How a three-helix binder meets a charged helical surface

The surface this binder covers is built almost entirely from helices, and it is rich in charge. Acidic side chains dominate, a few basic ones sit among them, and small greasy patches of leucine and isoleucine lie between. It belongs to the target, a PCI domain-containing protein from Pentapetalae. The binder is a 90-residue minibinder, three helices in a single chain. Every structure and every outcome here is computed: we hear how binding is predicted to change, and nobody has measured it.

The target sequence: MDMHIELYYCRFEAFKILAKNYLNLDSHLLLGEIETLLEETNMTPADVAENLMVKDGVDGSLKGLIRALEQMKLNQHSDEQEKEINK
The starting binder: SRRMVRKMKKELRKLLKEAFKLAEETYKVAKKAGETKEVEKYAAVLKKLEELREMVEAEQALDDIQFVVEVKMRLMKSDLKRLRAKLAAQ

A model of the two together, with the target as the first chain:
């Protein structure tokens, strides 16, 4: 059991706490996309909170987080392709 | 404005049609590659796209739908490329 890995990465349950705290938000269309992306990325709760603090309304904060998660996922795909090519 | 909404619906129907094609292709390639988790993922993506299409017809959250579909398409294109490479390596 590796506590470092489990403590570093934000999953949807932790995100919902942060979204309630920073945005006073319970429901939004974009939350489904965030749930999907968080399962496939490794973003810390601190980084998630930073993305939620961007001032541009609820929509802007959520879209900003989604863009950051998308970029992380795309970077992971690029790294995985380089490893497969080099095998 | 009503004119802008009608234009957005037309563009979203076209975008969703493209997203459905991409998701269906990615599902097929995942199945051929034996990637069970990706098959389950893309079955869920197809169901989500159906929900988004219904919301477009109901004129609900059109700006947010456009954003979500565009993100999904970029990630699906990346997934498809990766899955095709895995299939070719078999």

Where do the two meet? Helix 3 of the binder does most of the work. Its F67 lies against the target's K63, I66 and R67, its V71 against I66 and E70, and its L75 against E70, K73 and L74. Charge pairs surround these: binder K72 with target E33, binder R74 with target E70, binder D64 with target K63. Helix 2 adds K41, paired with target E40, and M55, resting on target L29. We now take replacements one step at a time, each judged against the incumbent, meaning the best design so far.

Q: Step 1 makes two replacements in the starting design, K48->Y on helix 2 and D64->G on helix 3. Is K48->Y/D64->G likely to make the binder stickier toward the target?

A: No, it is predicted to be much less sticky, and the starting design remains the incumbent. D64 rests on target L30 and pairs with target K63, although target D59, another acid, is close by. G64 only grazes L29 and L30. Y48 gains no more than a light touch on L29, where K48 had no steady contact. The lost charge pair probably matters, but the two replacements are not separated.

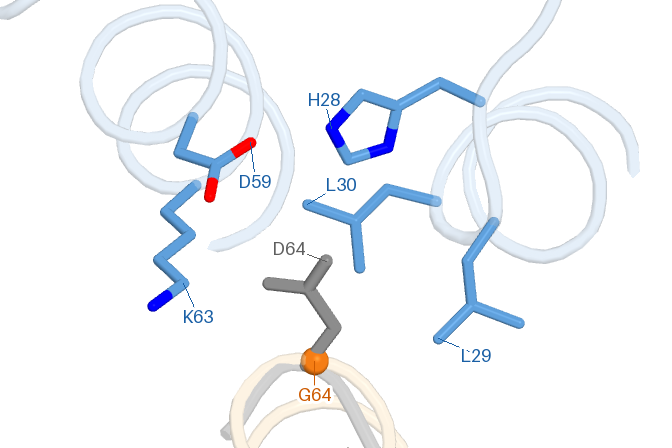
Close-up of D64->G near target residues H28, L29, L30, D59 and K63, with the old side chain in gray, the new one in orange and the target's residues in blue. Only one of the repeated predictions is pictured each time, with dashes for its possible hydrogen bonds; the text follows the consensus of the predictions, so the two can differ.

Q: Step 2 changes two helix 3 residues, K72->L and L75->F. Is binding to the target enhanced by the K72->L/L75->F variant?

A: No, the prediction is a large loss, and the incumbent stays. K72 pairs with target E33, while L75 sits against target E70, K73 and L74. For the variant the model settles on no reliable placement, so no new contacts can be read. Leucine cannot answer the charge of E33, which may be part of the trouble; the share due to F75 is unknown.

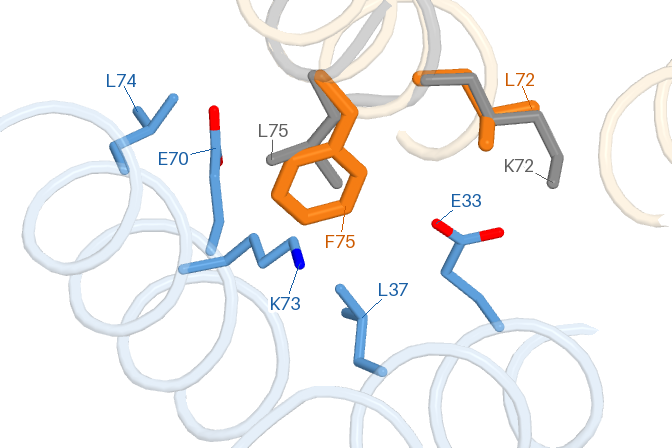
Close-up of K72->L and L75->F, laid onto the earlier design's pose, with target residues E33, L37, E70, K73 and L74.

Q: Step 3 puts tyrosine at two helix 3 positions, R74->Y and R82->Y. Could I trouble you to assess whether R74->Y/R82->Y turns this into a better or a worse binder?

A: A much worse binder, by prediction, so the incumbent is kept. R74 forms a charge pair with target E70; R82 only skims target H77, E80 and Q81. Again the variant has no dependable placement. Tyrosine carries no positive charge to offer E70, a likely contributor, though the pair is tested only together.

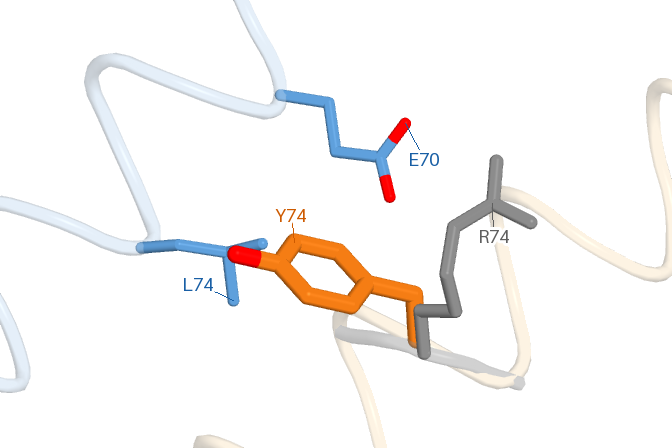
Close-up of R74->Y, laid onto the earlier design's pose, with target residues E70 and L74.

Q: Step 4 moves to helix 1 with A33->L. Does the A33->L variant bind the target more tightly than the incumbent does?

A: No, just about as tightly, as far as the model can tell, and the incumbent stays. Neither A33 nor L33 has a steady contact with the target. A larger greasy side chain presumably adds little to binding where it has no target surface to meet.

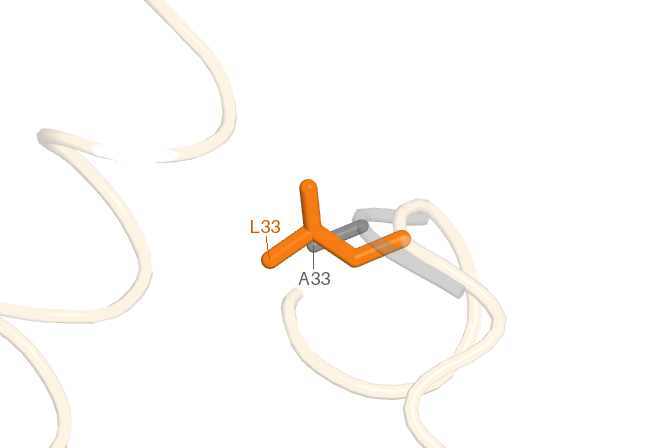
Close-up of A33->L, with no target residue near enough to be drawn.

Q: Step 5 is R84->K, near the end of helix 3. Does R84->K reduce the binder's affinity for the target?

A: No, the predicted affinity is left about as it was, and the incumbent is retained. Neither side chain holds a steady target contact, and the positive charge is kept. Elsewhere, binder R74 no longer rests against target E70, yet the prediction hardly moves.

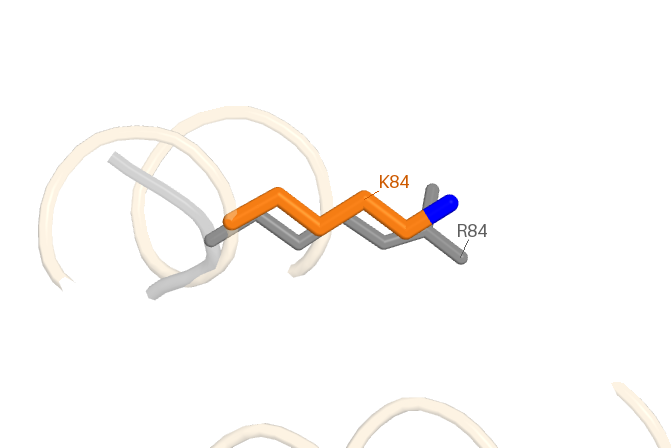
Close-up of R84->K, with no target residue near enough to be drawn.

Q: Step 6 brings in two phenylalanines, A43->F on helix 2 and R82->F on helix 3. Is A43->F/R82->F likely to make the binder stickier toward the target?

A: No, stickiness is predicted to be about unchanged, and the incumbent holds. Position 43 has no steady target contact before or after. At 82, arginine's light touches on target H77, E80 and Q81 give way to F82 resting on E80. An aromatic ring has no charge to pair with that acid, which may be why the new contact brings no visible gain.

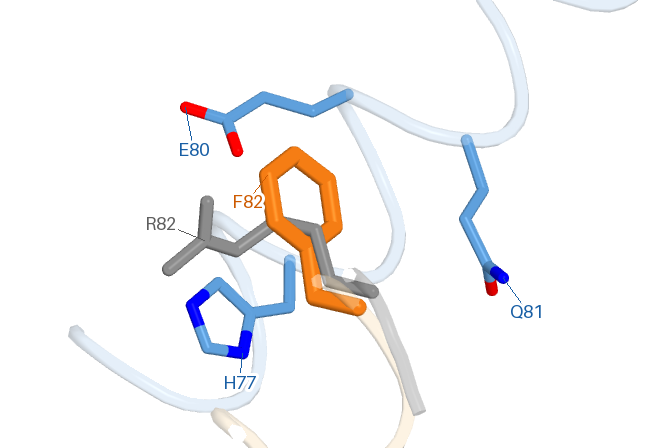
Close-up of R82->F with target residues H77, E80 and Q81.

Q: Step 7 is a single replacement on helix 3, K72->R. Is binding to the target enhanced by the K72->R variant?

A: No, it is predicted to be diminished, and the incumbent stays. Arginine keeps the charge pair with target E33 but loses the closer side-chain contact that K72 made with the same residue. The positive charge survives, so charge alone does not account for the drop; the poorer fit against E33 may.

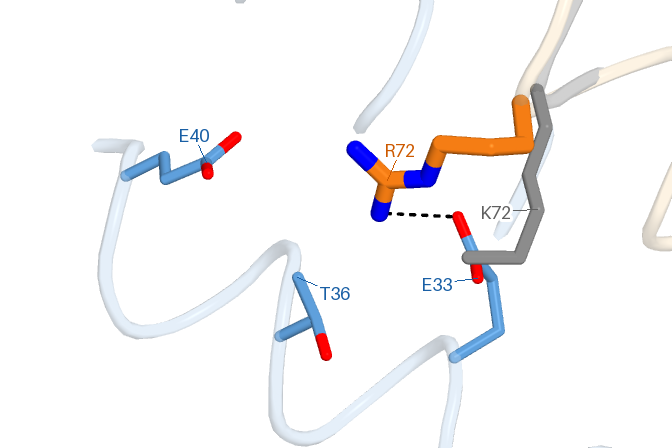
Close-up of K72->R with target residues E33, T36 and E40.

Q: Step 8 combines K41->M on helix 2 with R82->S on helix 3. Could I trouble you to assess whether K41->M/R82->S gives a better or a worse binder?

A: A worse binder, the model predicts, and the incumbent is unchanged. K41 pairs with target E40, whereas M41 merely brushes E40 and K73. S82 keeps only a faint touch on target Q81. Methionine is uncharged, so the lost pairing with E40 is a plausible cause, though R82->S may contribute.

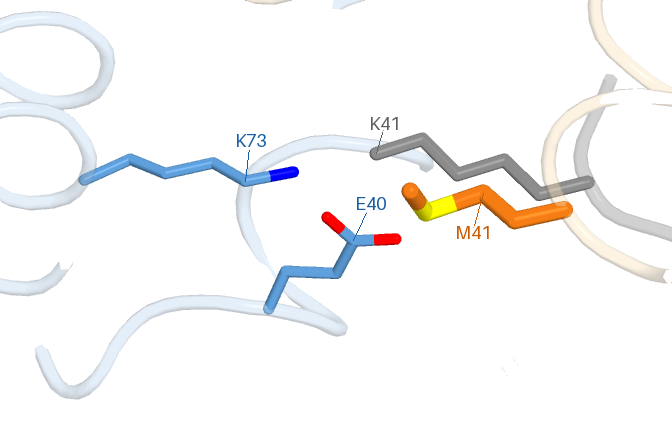
Close-up of K41->M with target residues E40 and K73.

Q: Step 9 trims a helix 2 side chain, M55->A. Does the M55->A variant bind the target more tightly than the incumbent does?

A: Yes, more tightly, according to the prediction, and M55->A is carried forward as the new incumbent. The contacts do not explain it. M55 rests on target L29, and A55 has no steady target contact at all. Binder R74 also stops resting against target E70. The lesson is a modest one: a greasy contact in the model is not always worth keeping.

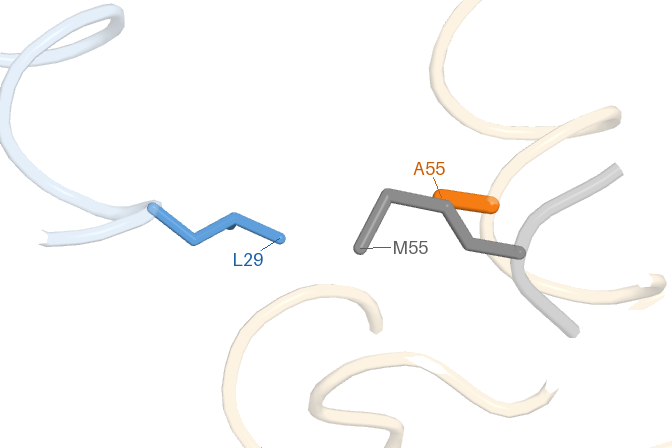
Close-up of M55->A with target residue L29.

Q: Step 10 works on helix 3 of the new incumbent with D64->I and R74->N. Does D64->I/R74->N reduce the binder's affinity for the target?

A: Yes, the predicted affinity falls, and the incumbent with A55 stays. I64 rests on target L29 and L30, but the charge pair between D64 and target K63 is gone. N74 has a hydrogen bond to target E70 in place of R74's charge pair. Extra greasy contact seems not to repay two lost charge pairs, though the replacements are not told apart.

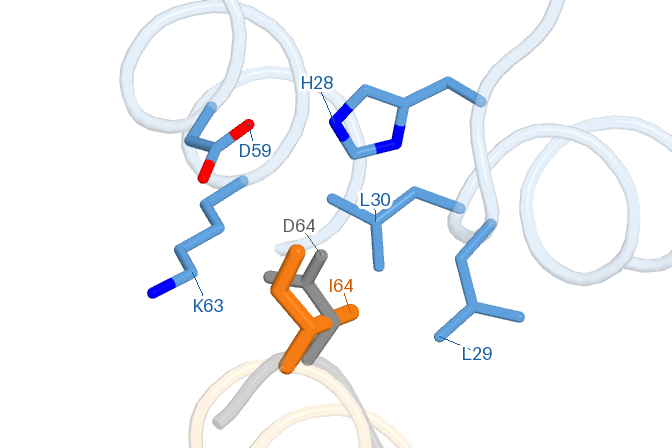
Close-up of D64->I with target residues H28, L29, L30, D59 and K63.

Q: Step 11 replaces two lysines, K41->E on helix 2 and K72->Q on helix 3. Is K41->E/K72->Q likely to make the binder stickier toward the target?

A: No, it is likely far less sticky, by prediction, and the incumbent remains. K41 pairs with target E40, despite having target K73 close by, and K72 pairs with target E33. The variant gets no reliable placement. Glutamate would set like charge against E40, and glutamine has no charge for E33; both probably hurt, in unknown proportion.

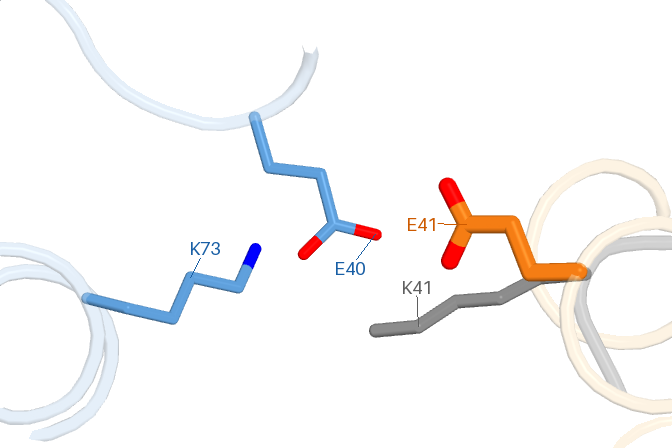
Close-up of K41->E, laid onto the earlier design's pose, with target residues E40 and K73.

Q: Step 12 tests A43->F on helix 2 by itself. Is binding to the target enhanced by the A43->F variant?

A: No, it is predicted to be essentially unaltered, and the incumbent stays. Neither alanine nor phenylalanine has a steady contact with the target here. As in step 6, a big aromatic side chain at 43 seems to find nothing on the target to hold.

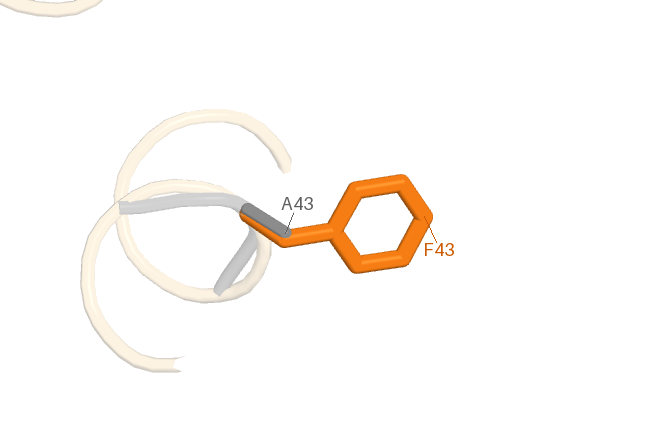
Close-up of A43->F, with no target residue near enough to be drawn.

Q: Step 13 lengthens a polar side chain on helix 3, S78->Q. Could I trouble you to assess whether S78->Q makes a better or a worse binder?

A: Neither; it is predicted to stay comparable, and the incumbent is kept. S78 has a hydrogen bond to target H77. Q78 gives that up, hydrogen bonds to the backbone of target L74 instead, and rests on L74 and H77. One polar contact is traded for another, which may be why little changes.

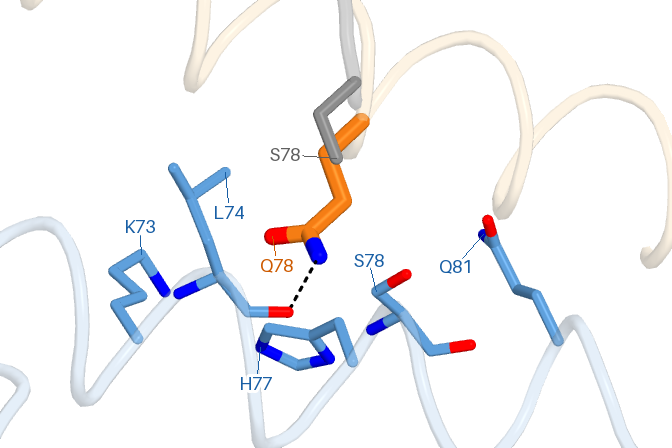
Close-up of S78->Q with target residues K73, L74, H77, S78 and Q81.

Q: Step 14 returns to two helix 3 positions with D64->H and R74->V. Does the D64->H/R74->V variant bind the target more tightly than the incumbent does?

A: No, far less tightly in the prediction, and the incumbent stands. D64 pairs with target K63 and R74 with target E70. The variant has no trustworthy placement. Histidine lacks the negative charge for K63, and valine has no charge for E70, so losing both pairs is a reasonable suspect.

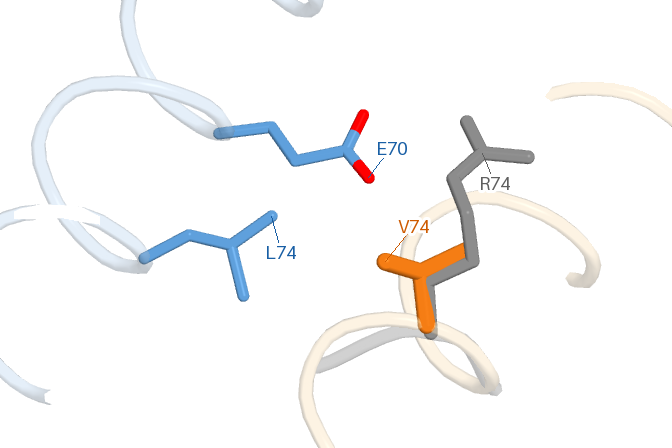
Close-up of R74->V, laid onto the earlier design's pose, with target residues E70 and L74.

Q: Step 15 joins F20->I on helix 1 to K72->R on helix 3. Does F20->I/K72->R reduce the binder's affinity for the target?

A: No, it is predicted to raise it, and both replacements go into the new incumbent. Position 20 has no steady target contact either way. R72 still rests on target E33 and now pairs with both E33 and E40. Binder K41 also reaches target T36, and binder K48 hydrogen bonds to the backbone of target G32. The second charge pair may help. Yet K72->R alone was predicted worse in step 7, before A55 was present, so the credit cannot be assigned to either replacement.

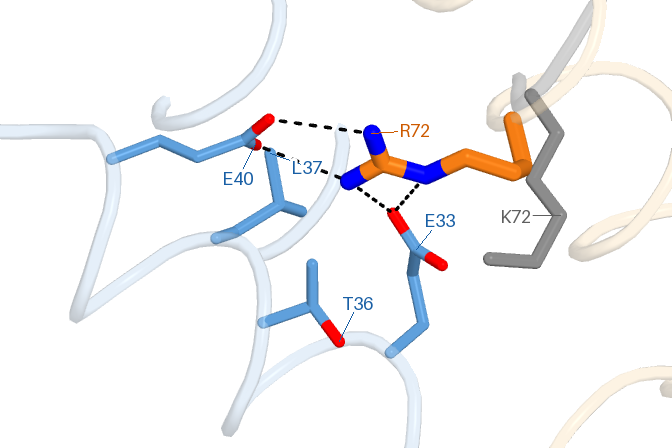
Close-up of K72->R with target residues E33, T36, L37 and E40.

Q: Step 16 tries V45->I on helix 2 with R82->F on helix 3. Is V45->I/R82->F likely to make the binder stickier toward the target?

A: No, the prediction is about unchanged, and the incumbent stays. I45 rests on target T36, which V45 only skimmed. F82 keeps the contact with target H77, adds E80, and removes a positive charge from near target K73. Binder K41, however, loses its contact with T36. Small gains and losses may roughly cancel.

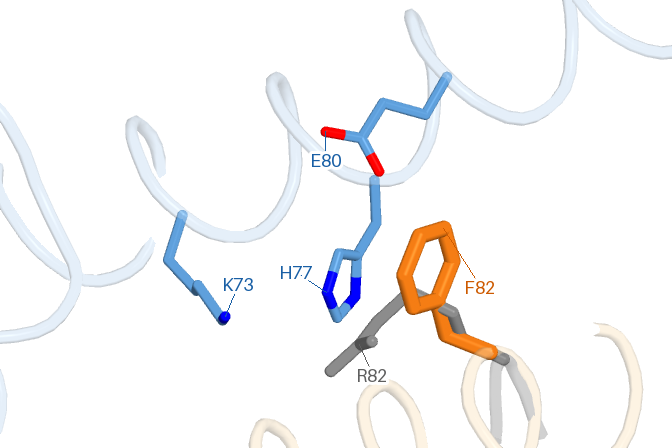
Close-up of R82->F with target residues K73, H77 and E80.

Q: Step 17 pairs Q60->R, in the loop between helices 2 and 3, with L75->A on helix 3. Is binding to the target enhanced by the Q60->R/L75->A variant?

A: No, it is predicted to be essentially unaltered, and the incumbent is kept. L75 touches target L37, E70, K73 and L74, while A75 keeps only K73. Residue 60 grazes target L29 before and after. Nearby, binder V68 gains L30, V71 exchanges E70 for E33, and R72 gains T36. These shifts may make up for the smaller side chain.

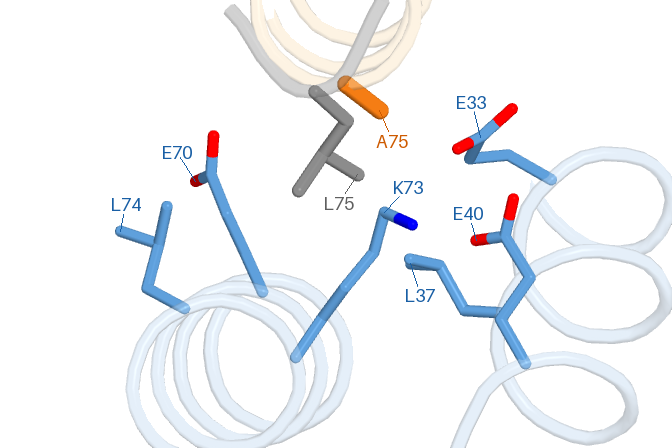
Close-up of L75->A with target residues E33, L37, E40, E70, K73 and L74.

Q: Step 18 is F67->L, on helix 3. Could I trouble you to assess whether F67->L makes a better or a worse binder?

A: A worse binder, by prediction, so the incumbent stays. F67 lies against target K63, I66 and R67; L67 keeps only K63. Leucine is smaller and not aromatic, and it probably covers less of this patch. Binder L75 also loses its contact with target L37. With a single replacement, the predicted loss belongs to position 67.

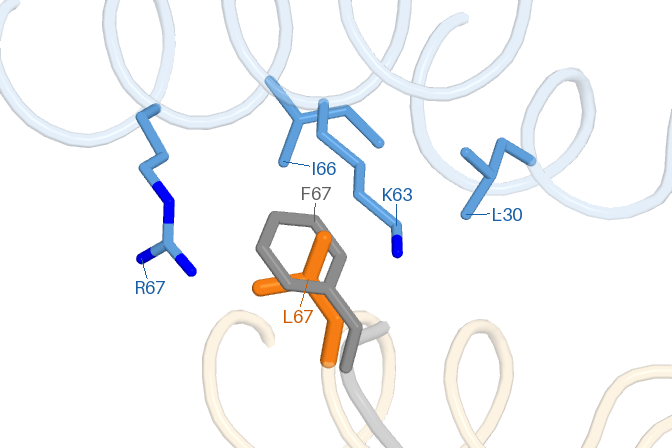
Close-up of F67->L with target residues L30, K63, I66 and R67.

Q: Step 19 combines K41->T on helix 2 with L75->F on helix 3. Does the K41->T/L75->F variant bind the target more tightly than the incumbent does?

A: No, much less tightly, the model predicts, and the incumbent is not displaced. T41 still rests on target E40 but has no charge to pair with it, and it loses T36. F75 keeps L37, E70 and K73 but not L74. The missing charge pair is a likely factor, with the part played by F75 unresolved.

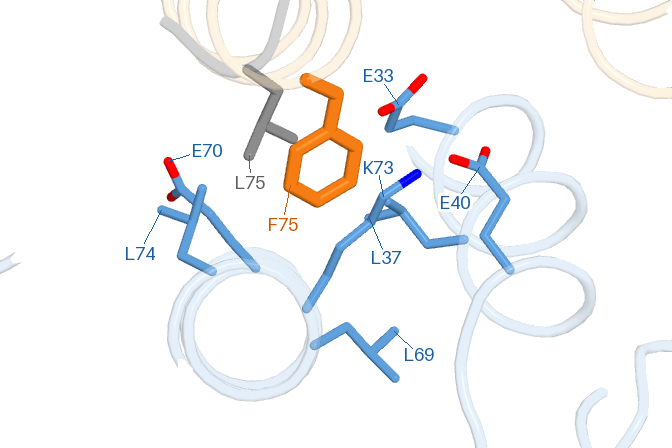
Close-up of L75->F with target residues E33, L37, E40, L69, E70, K73 and L74.

The best design is therefore the incumbent from step 15, which carries F20->I, M55->A and K72->R. It is predicted to bind far better than the starting design.

The final binder: SRRMVRKMKKELRKLLKEAIKLAEETYKVAKKAGETKEVEKYAAVLKKLEELREAVEAEQALDDIQFVVEVRMRLMKSDLKRLRAKLAAQ

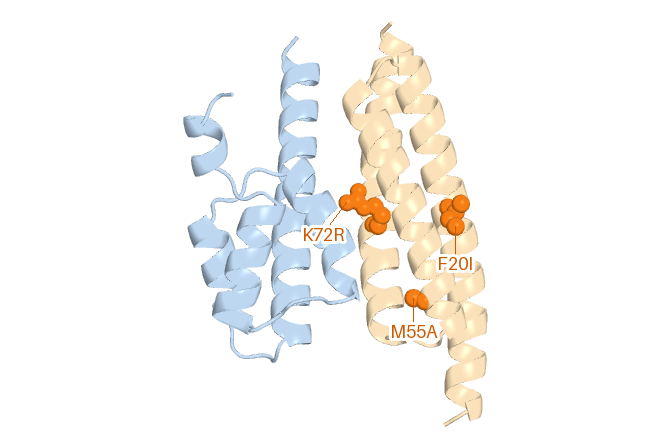
The whole final complex, with the target in pale blue, the binder in pale orange and the side chains that differ from the start as orange spheres.

What, then, does this target want from a binder? The predictions favor positive charge facing its acids: lysine at binder position 41 for target E40, lysine or arginine at 72 for target E33, and arginine at 74 for target E70. Every uncharged or acidic replacement at these three positions came with a predicted loss, though always alongside a second replacement. At 72 the choice between lysine and arginine depends on the rest of the design. An acid at 64, facing target K63, is favored with the same caution, since glycine, isoleucine and histidine there were all tested in pairs.

Position 67 wants a broad aromatic side chain, and here a single replacement makes the case. At 55 the predictions favor small alanine over methionine, for reasons the contacts do not show. At 75, leucine serves well and alanine seems tolerable beside R60, while phenylalanine appeared only in pairs that fared much worse. Positions 33, 43, 78 and 84 accept the single changes tried with little predicted effect, so they offer room but no evident gain. What to avoid, above all, is giving up charge opposite the target's charged residues in exchange for greasy bulk.